# Fitting a nanobody to an excisionase family protein

This site posed a mixed chemical problem. Its helices presented leucine and isoleucine side chains, which favor burial, beside charged groups and exposed backbone, which need polar partners once water is displaced. The target was an excisionase family DNA binding protein from Kineococcus xinjiangensis, and the binder was a 122-residue nanobody. Nothing here was measured: structures and binding effects alike were predicted.

Target sequence: MVGMTRHLDALFDCYGPHLTINDLMAILGVSRATAYKLVQHGEVPAYRVGSSWLILRDEVREHLAAGSNQTGGQPALGEGDSDPA

Starting nanobody: QVQLQESGGGLVQAGGSLRLSCAASGTIFGINHMGWYRQAPGKEREFVATISYRGSTPYADSVKGRFTISRDNAKNTVYLQMNSLKPEDTAVYYCAVLEIYRGGGFVVYEYWGQGTQVTVSS

Predicted starting complex, target first:
């Protein structure tokens, strides 16, 4: 452990314990439609509560951290489809 | 692949101002969030300010109202305007960039600069 704060941590610490769809749009740089698709398809961790989604800040942070060069995971550069946002 | 170079540090009297710059060179792919951190002697590195891809600008409580972060996306450069400086602001200031990519999953890269010294005399 290098003993320094991840920039990822600081980014997420600025949000409350629950994220809105707008928060996901800002963090991930995606459109509203794409943010909803990410949670609906399980690409971003979330819980269905009635007709809405419960999105836990810390679960999303650790989901992203799993693909980070700062956590011991091996990030892979993907060539995905263009982001509609 | 991305290299960060801070500039604008130096010695300044209490109450004075400095403007830090951090230029990112190399190829930046995807969504990025830029930020400033600082490390005083004998202390852990701490968060100062971040500016998100969409322009949100959170600050540490200790600098709110005195520091302003901004970015020029055309130049891949982030700035920290520091006003009303106090001796407690003395530290090495580091620039950081977080990149997020989408593909078969999320890929996240963090890059850090080498730091620039800010010294505030009483």
């Amino acid at each position: 452990m290098v003993g320094m704060t991840r920039h990822l941590d600081a980014l997420f610490d600025c949000y409350g314990p629950h994220l809105t769809i707008n928060d996901l749009m800002a963090i991930l740089g995606v459109s509203r439609a794409t943010a909803y698709k990410l949670v609906q398809h399980g690409e971003v961790p979330a819980y269905r509560v009635g007709s809405s989604w419960l999105i836990l800040r810390d679960e999303v942070r650790e989901h992203l951290a799993a693909g980070s060069n700062q956590t011991g995971g091996q990030p892979a550069l993907g060539e995905g489809d263009s982001d509609p946002a | 692949q991305v290299q960060l170079q801070e500039s604008g540090g130096g010695l300044v009297q209490a109450g004075g101002s400095l403007r830090l710059s951090c230029a990112a060179s190399g190829t930046i792919f995807g969504i990025n969030h830029m930020g400033w951190y600082r490390q005083a002697p004998g202390k852990e590195r701490e968060f100062v300010a971040t500016i998100s891809y969409r322009g949100s600008t959170p600050y540490a409580d200790s600098v709110k109202g005195r520091f302003t972060i901004s970015r020029d996306n055309a130049k891949n450069t982030v700035y920290l305007q520091m006003n009303s400086l106090k001796p407690e602001d003395t530290a090495v200031y580091y620039c950081a960039v977080l990149e997020i990519y989408r593909g078969g999953g999320f890929v996240v890269y963090e890059y850090w600069g080498q730091g620039t010294q800010v010294t505030v005399s009483s």

Numbering is sequential along each chain and follows no antibody scheme. Edits always refer to the binder, and each round was built on and compared with the current lead, the best design up to that point.

## CDR3 and the target's N-terminal helix

Round 1 combined R102Y, V108E, Y109R and E110K in CDR3, the third binding loop. R102 had grazed the area around target E43, V108 had touched target L64 and S68, Y109 had rested on target N69, and E110 had hydrogen-bonded to the backbone of target H7 and L8. The predicted result was a large loss relative to the starting design. No reliable pose emerged. Lysine cannot accept hydrogen bonds from backbone amides as glutamate can, which may have contributed.

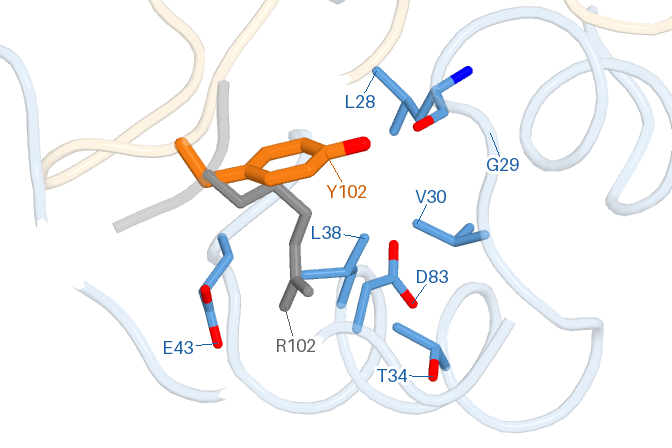
R102Y laid onto the earlier pose near target V30, T34, L38 and E43, with the old side chain gray, the new one orange and target residues blue. Each close-up shows one of several predicted models, with close polar atoms joined by dashes; a bond that most other predictions lack is treated as absent in the text.

Round 2 tried G103N, V107P, Y109R and E110D. G103 had lacked a steady partner and V107 had brushed target G67 and L77, while Y109 met target N69 and E110 met target R6 and H7. For predicted binding, the set was detrimental. The variant could not be placed with confidence. Proline might have distorted the neighboring stretch, where binder V108 paired its backbone with target G67 and N69.

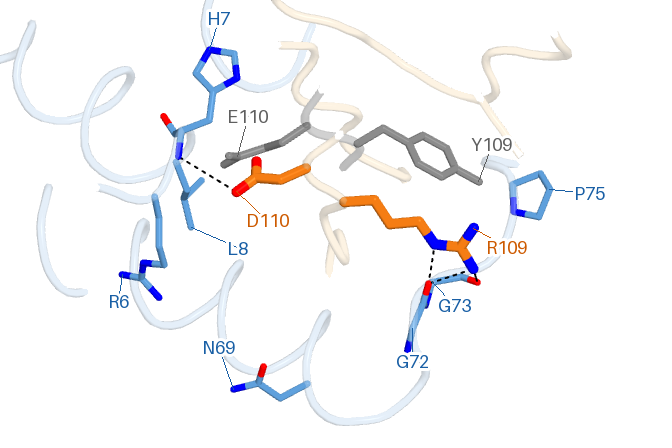
E110D and Y109R near target R6, H7, L8 and N69.

## CDR1, CDR2 and the helical face

Round 3 introduced F29Y, G30S, P58H and G103R. Only P58, in CDR2, had made a steady contact, against target C14. The edits left the modelled hold tighter, and all four entered the current lead. H58 reached both target C14 and Y15, R103 touched target G80, and the two CDR1 positions stayed free. The broader histidine ring plausibly covered more surface, although its contribution was not isolated.

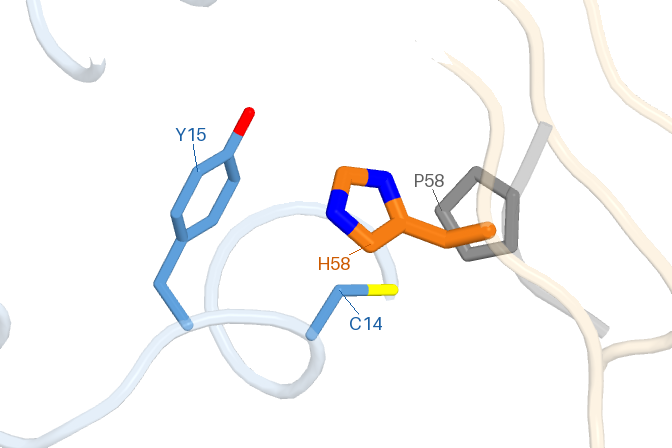
P58H beside target C14 and Y15.

Round 4 made G35S, H58N, L98E and R103M. G35 had skimmed target H7, H58 had covered target C14 and Y15, L98 at the base of CDR3 had lain against target H7 and L8, and R103 had met target G80. In short, predicted binding was far worse. There was no dependable pose to inspect, but burying a carboxylate where leucine had met leucine would probably be costly.

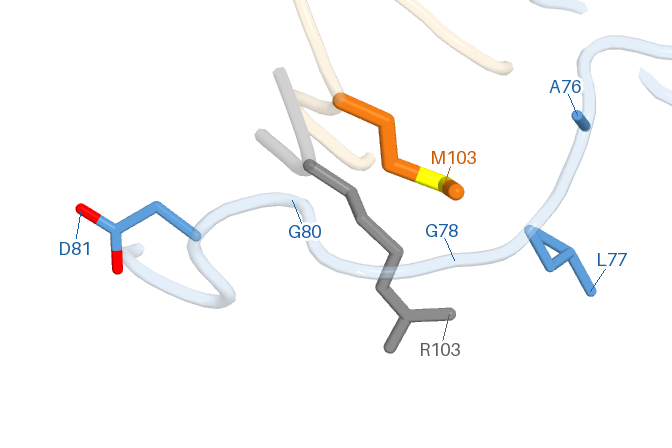
R103M laid onto the earlier pose near target L77, G78, G80 and D81.

Round 5 paired H33V with V108K. H33, in CDR1, had contacted target L11 and I27 and hydrogen-bonded to the latter's backbone, while V108 had sat against target L64 and S68. Adding the pair was expected to make binding much weaker. The binder's placement became uncertain. Valine lacks a side-chain hydrogen-bond donor, and lysine would bring charge toward a leucine, so either edit could have been responsible.

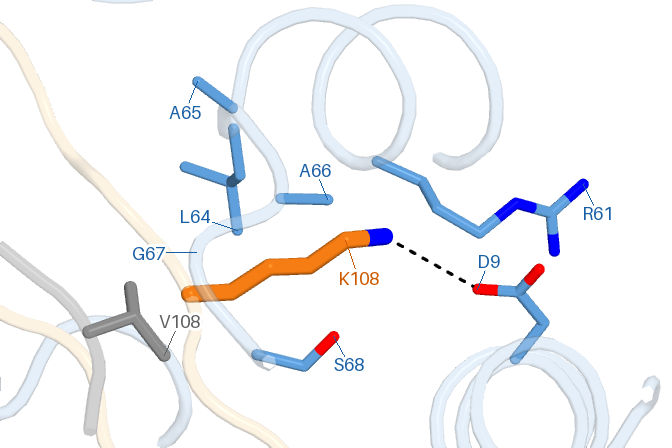
V108K near target L64, A65, G67 and S68.

## CDR3 and the leucine patch

Round 6 tested R103Y and V108H, replacing the contact with target G80 and the valine beside target L64 and S68. The predicted call was little change, so the current lead stayed. Y103 had no steady partner, while H108 touched target L8, A65 and S68 and hydrogen-bonded to the backbone of target L64. These contacts may have offset the loss of backbone pairing with target G67 and N69.

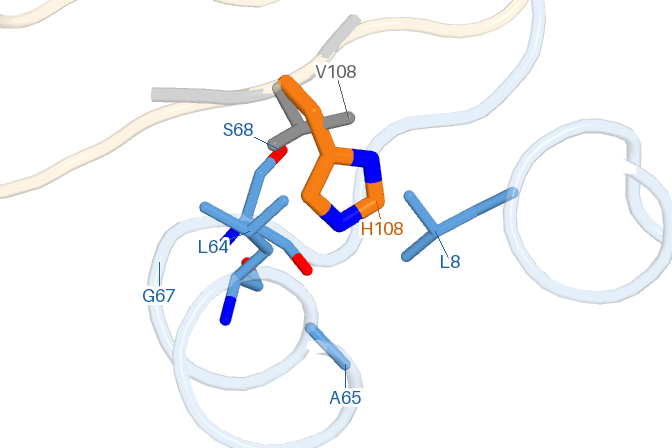
V108H among target L8, L64, A65 and S68.

Round 7 brought N32T and F106W. N32, in CDR1, had hydrogen-bonded to the backbone of target L28, and F106 had occupied a largely hydrophobic patch including target L28, L38, V44, H63 and L64. The computed result was a gain over the current lead, and both edits were carried forward.

W106 kept the leucine contacts and added a hydrogen bond to the backbone of target E43, whereas T32 lost its bond and only grazed the target. Tryptophan offers a broad nonpolar face together with an NH donor, making it the likelier contributor, though the edits were not separated.

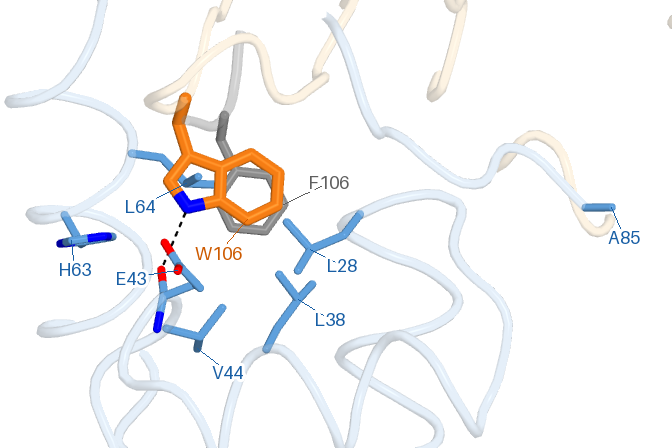
F106W among target L28, L38, E43, V44 and L64.

Round 8 combined R103K, V108S and E110Q. In the current lead, R103 had no steady contact, V108 touched target L64, and E110 lay against target R6 and H7, bonding to the latter's backbone. As far as predicted binding went, the combination was strongly detrimental. No trustworthy pose resulted. Losing nonpolar surface at binder position 108 together with charge at 110 may have weakened this stretch of CDR3.

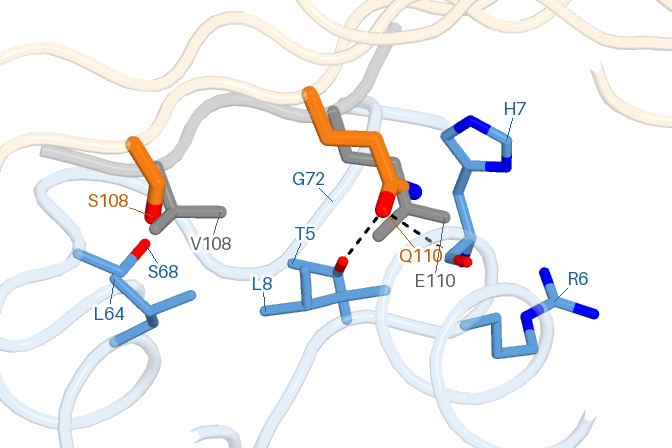
E110Q and V108S near target R6, H7, L64 and S68.

Round 9 made T32K, S56T, R103N and V108T. T32 had brushed target I27 through G29, S56 had brushed target Y15 and A26, R103 had been free, and V108 had touched target L64. The predicted hold remained about as it was, and the edits were not kept.

K32, N103 and T108 all formed hydrogen bonds to the target's backbone, at L28, at Q74 and A76, and at L64, respectively. New hydrogen bonds often merely replace bonds to water, which could explain the lack of benefit.

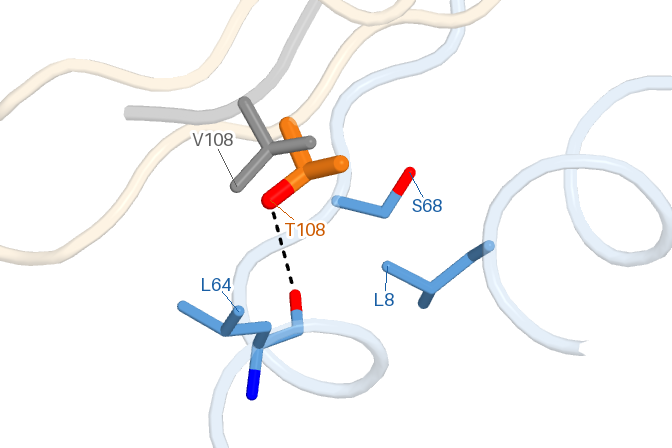
V108T beside target L8, L64 and S68.

Round 10 tried L98F, R102G, W106F and Y111R. L98 had touched target H7 and L8, R102 had formed a salt bridge with target E43, W106 had covered the leucine patch, and Y111 had been free. The short version was a prediction of far worse binding. The pose shifted, F98 met target A10 and L11 instead, and both the salt bridge and the hydrogen bond to target E43 vanished. Extra bulk at binder position 98 may have displaced a loop that was also losing its polar anchors.

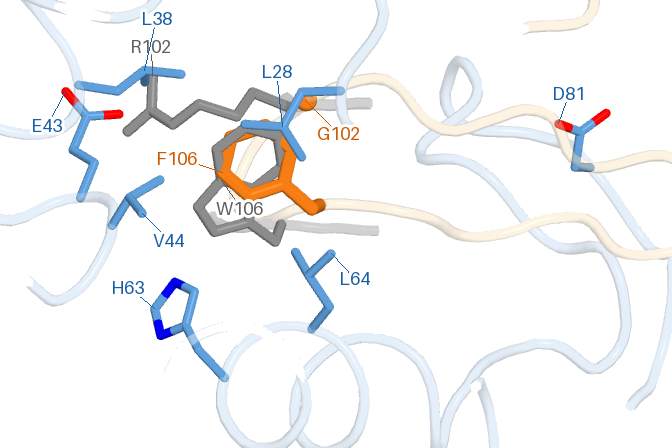
W106F and R102G near target L28, L38, E43 and L64.

Round 11 introduced R103L, G104H and W106Y. Of the old residues, only W106 had engaged the target steadily, through its leucines and E43 backbone. These edits were expected to make binding much weaker. Y106 touched target L28, H63 and L64 but lost target L38 and the E43 bond, while L103 and H104 made little or no contact. This suggested that tyrosine could not span the patch as tryptophan had, although replacing a glycine might also have strained the loop.

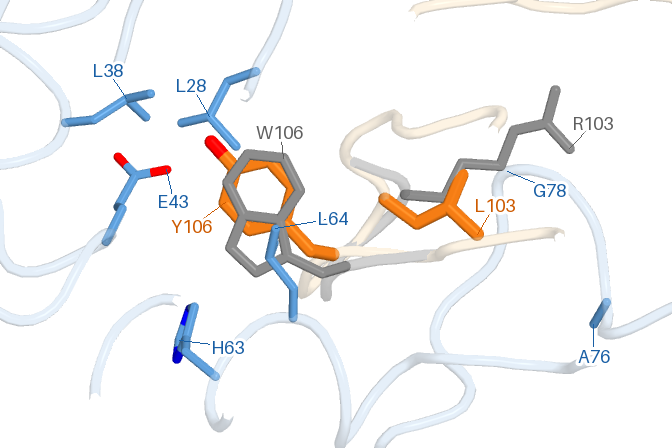
W106Y and R103L near target L28, L38, E43, L64 and G78.

Round 12 combined H33A, M34S, R102F and W106L. H33 had engaged target L11 and I27, M34 had skimmed target H7, R102 had paired with target E43, and W106 had spanned the leucine patch. The prediction was sharply reduced binding. In a shifted pose, A33 lost target I27, F102 traded the salt bridge for contact with target L38, and L106 reached only target L64. The smaller side chains probably left both hydrophobic areas poorly covered.

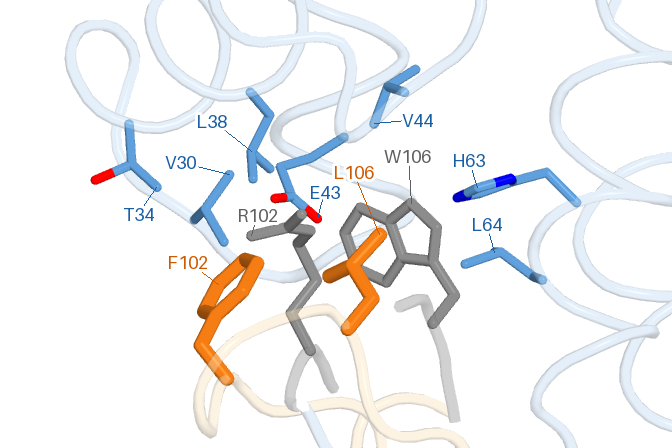
W106L and R102F near target L38, E43, V44 and L64.

## Around target H7 and L64

Round 13 tested T32V, Y101T and E110S. T32 had lightly touched the area around target L28, Y101 had lacked a steady partner, and E110 had engaged target R6 and H7. The computed result was parity with the current lead, which was retained. The pose moved, with S110 hydrogen-bonding to target H7, binder W112 settling against that same histidine, and V32 meeting target L28. The glutamate's charge thus seemed dispensable when other contacts could compensate.

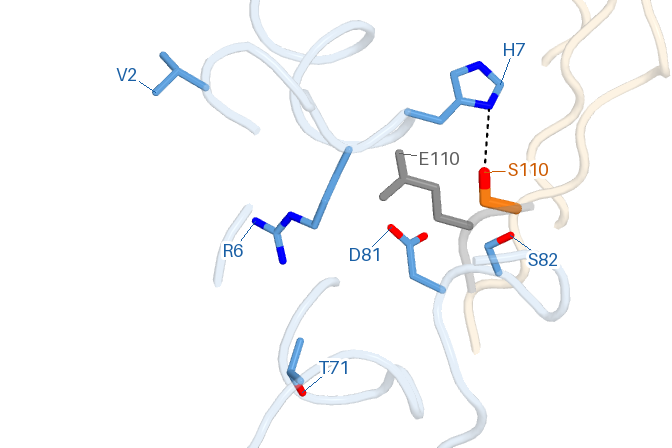
E110S beside target R6 and H7.

Round 14 paired I100F with V108Q, at CDR3 positions that had both rested on target L64. For modelled binding, the pair was highly detrimental. F100 reached target L8, I27, L28 and L64, while Q108 made only glancing contacts. The ring may have crowded the site, or the long, polar glutamine may have loosened the loop, but the contacts did not settle which.

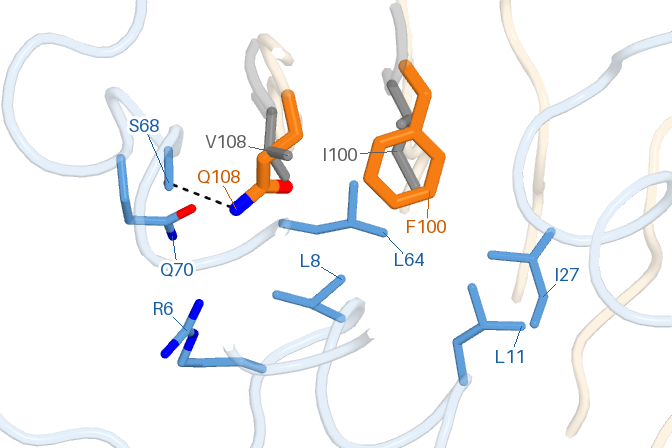
V108Q and I100F near target L8, I27, L64 and S68.

Round 15 made Y29R, Y53L, R54Q and E110Y. Y29 and Y53 had been without steady partners, R54 in CDR2 had touched target M25, and E110 had bonded to the backbone of target H7. The edits left the predicted hold far looser. No convincing pose was found. A bulky ring may have fitted poorly at the start of the target's helix, though the other edits could have shared the blame.

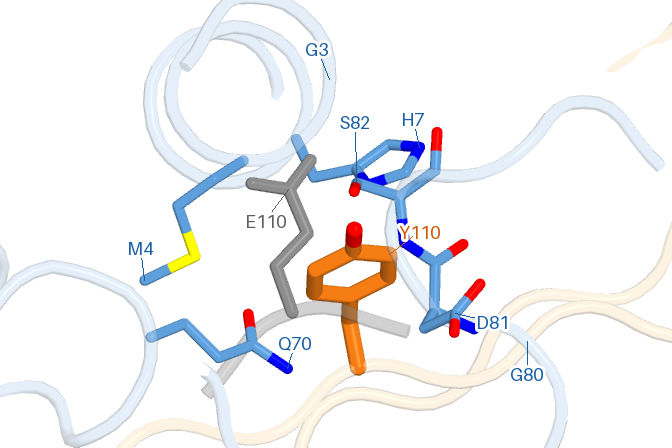
E110Y near target M4, H7 and Q70.

## The polar rim

Round 16 tried Y29V and R102K. Y29 had made no steady contact, and R102 had formed the salt bridge with target E43. In brief, no real change was predicted, and neither edit was adopted. V29 stayed free, while K102 preserved the bridge and also touched target L38. Either positive side chain appeared able to serve there.

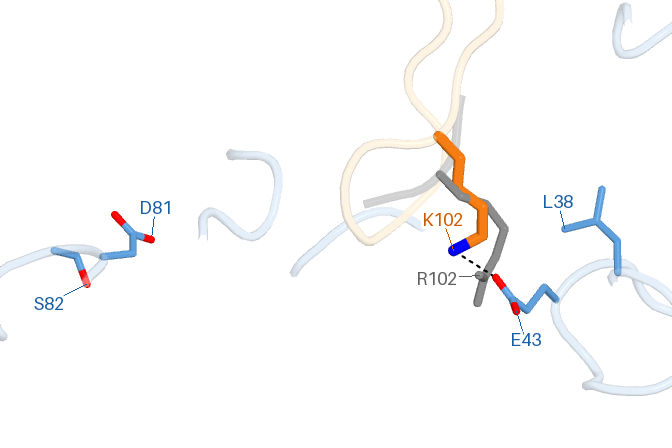
R102K beside target L38 and E43.

Round 17 combined S30D, M34L, G104F and E110D. S30 and G104 had been free, M34 had grazed target H7, and E110 had lain against target R6 and H7. Adding these edits was expected to weaken binding. D110 kept the bond to the backbone of target H7 but exchanged target R6 for Q70, and the other new residues found no steady partners. Aspartate's shorter reach may have mattered, consistent with round 2, though neither round isolated it.

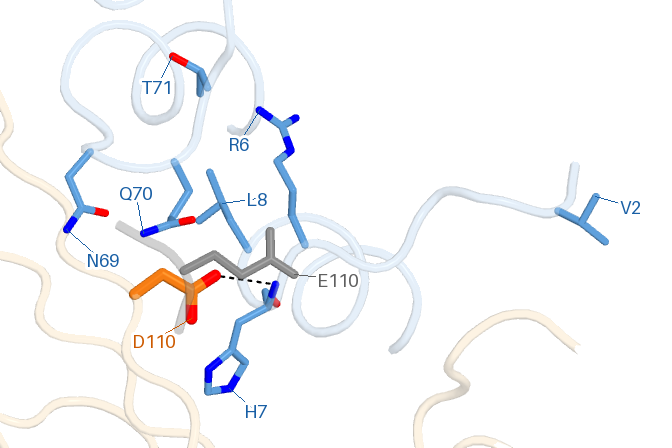
E110D near target R6, H7 and Q70.

Round 18 introduced S30K in CDR1, T57A in CDR2 and E99Q in CDR3. None of the old residues had touched the target steadily. The predicted call was enhanced binding, and all three edits were kept. K30 hydrogen-bonded to the backbone of target G29, while A57 and Q99 remained without partners. In the framework, binder E44 moved from target M4 to G3, and the backbone of binder R45 bonded to target T5. Lysine's reach may have helped, but indirect effects of the other edits were also possible.

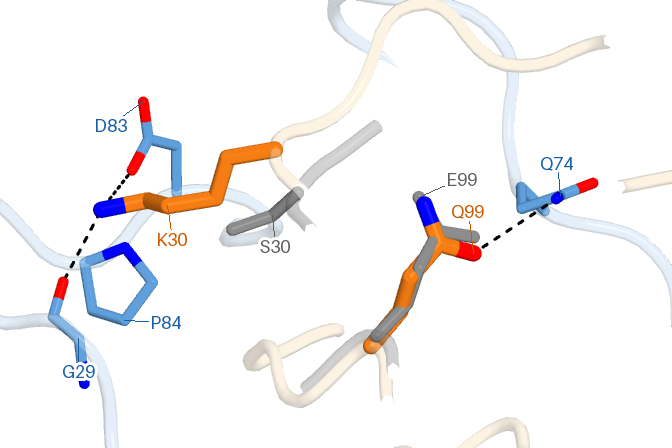
S30K and E99Q near target G29, Q74, D83 and P84.

## The whole interface

The round 18 design was the best overall, carrying F29Y, G30K, N32T, T57A, P58H, E99Q, G103R and F106W relative to the start. It was predicted to bind far better than the starting nanobody, with moderate confidence in the modelled interface.

Final nanobody: QVQLQESGGGLVQAGGSLRLSCAASGTIYKITHMGWYRQAPGKEREFVATISYRGSAHYADSVKGRFTISRDNAKNTVYLQMNSLKPEDTAVYYCAVLQIYRRGGWVVYEYWGQGTQVTVSS

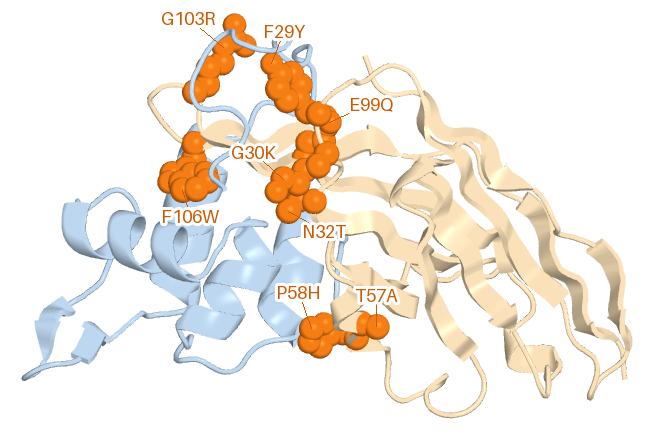
The final complex, with the target pale blue, the binder pale orange and side chains that differ from the start as orange spheres.

The predictions favored a binder that covered hydrophobic patches while satisfying the backbone beside them. The clearest example was tryptophan at binder position 106, spanning target L28, L38 and L64 and bonding to the backbone of target E43. Binder H33 played a similar double role at target I27, and binder L98 supplied compact nonpolar contact with target H7 and L8.

Around that core, the favored binder had arginine or lysine at 102 for target E43, histidine at 58 for target C14 and Y15, lysine at 30 for target G29, and glutamate at 110 for target R6 and H7. Serine at 110 was tolerated in one combination, and valine, threonine or histidine could serve at 108.

The predictions disfavored designs that replaced binder W106 with smaller residues, shrank H33, put charge or an aromatic ring at 98, or paired phenylalanine at 100 with glutamine at 108. They also went against glutamate, lysine or serine at 108, and lysine, glutamine, tyrosine or aspartate at 110. Because every round changed several residues, each of these preferences remained an inference from combined edits.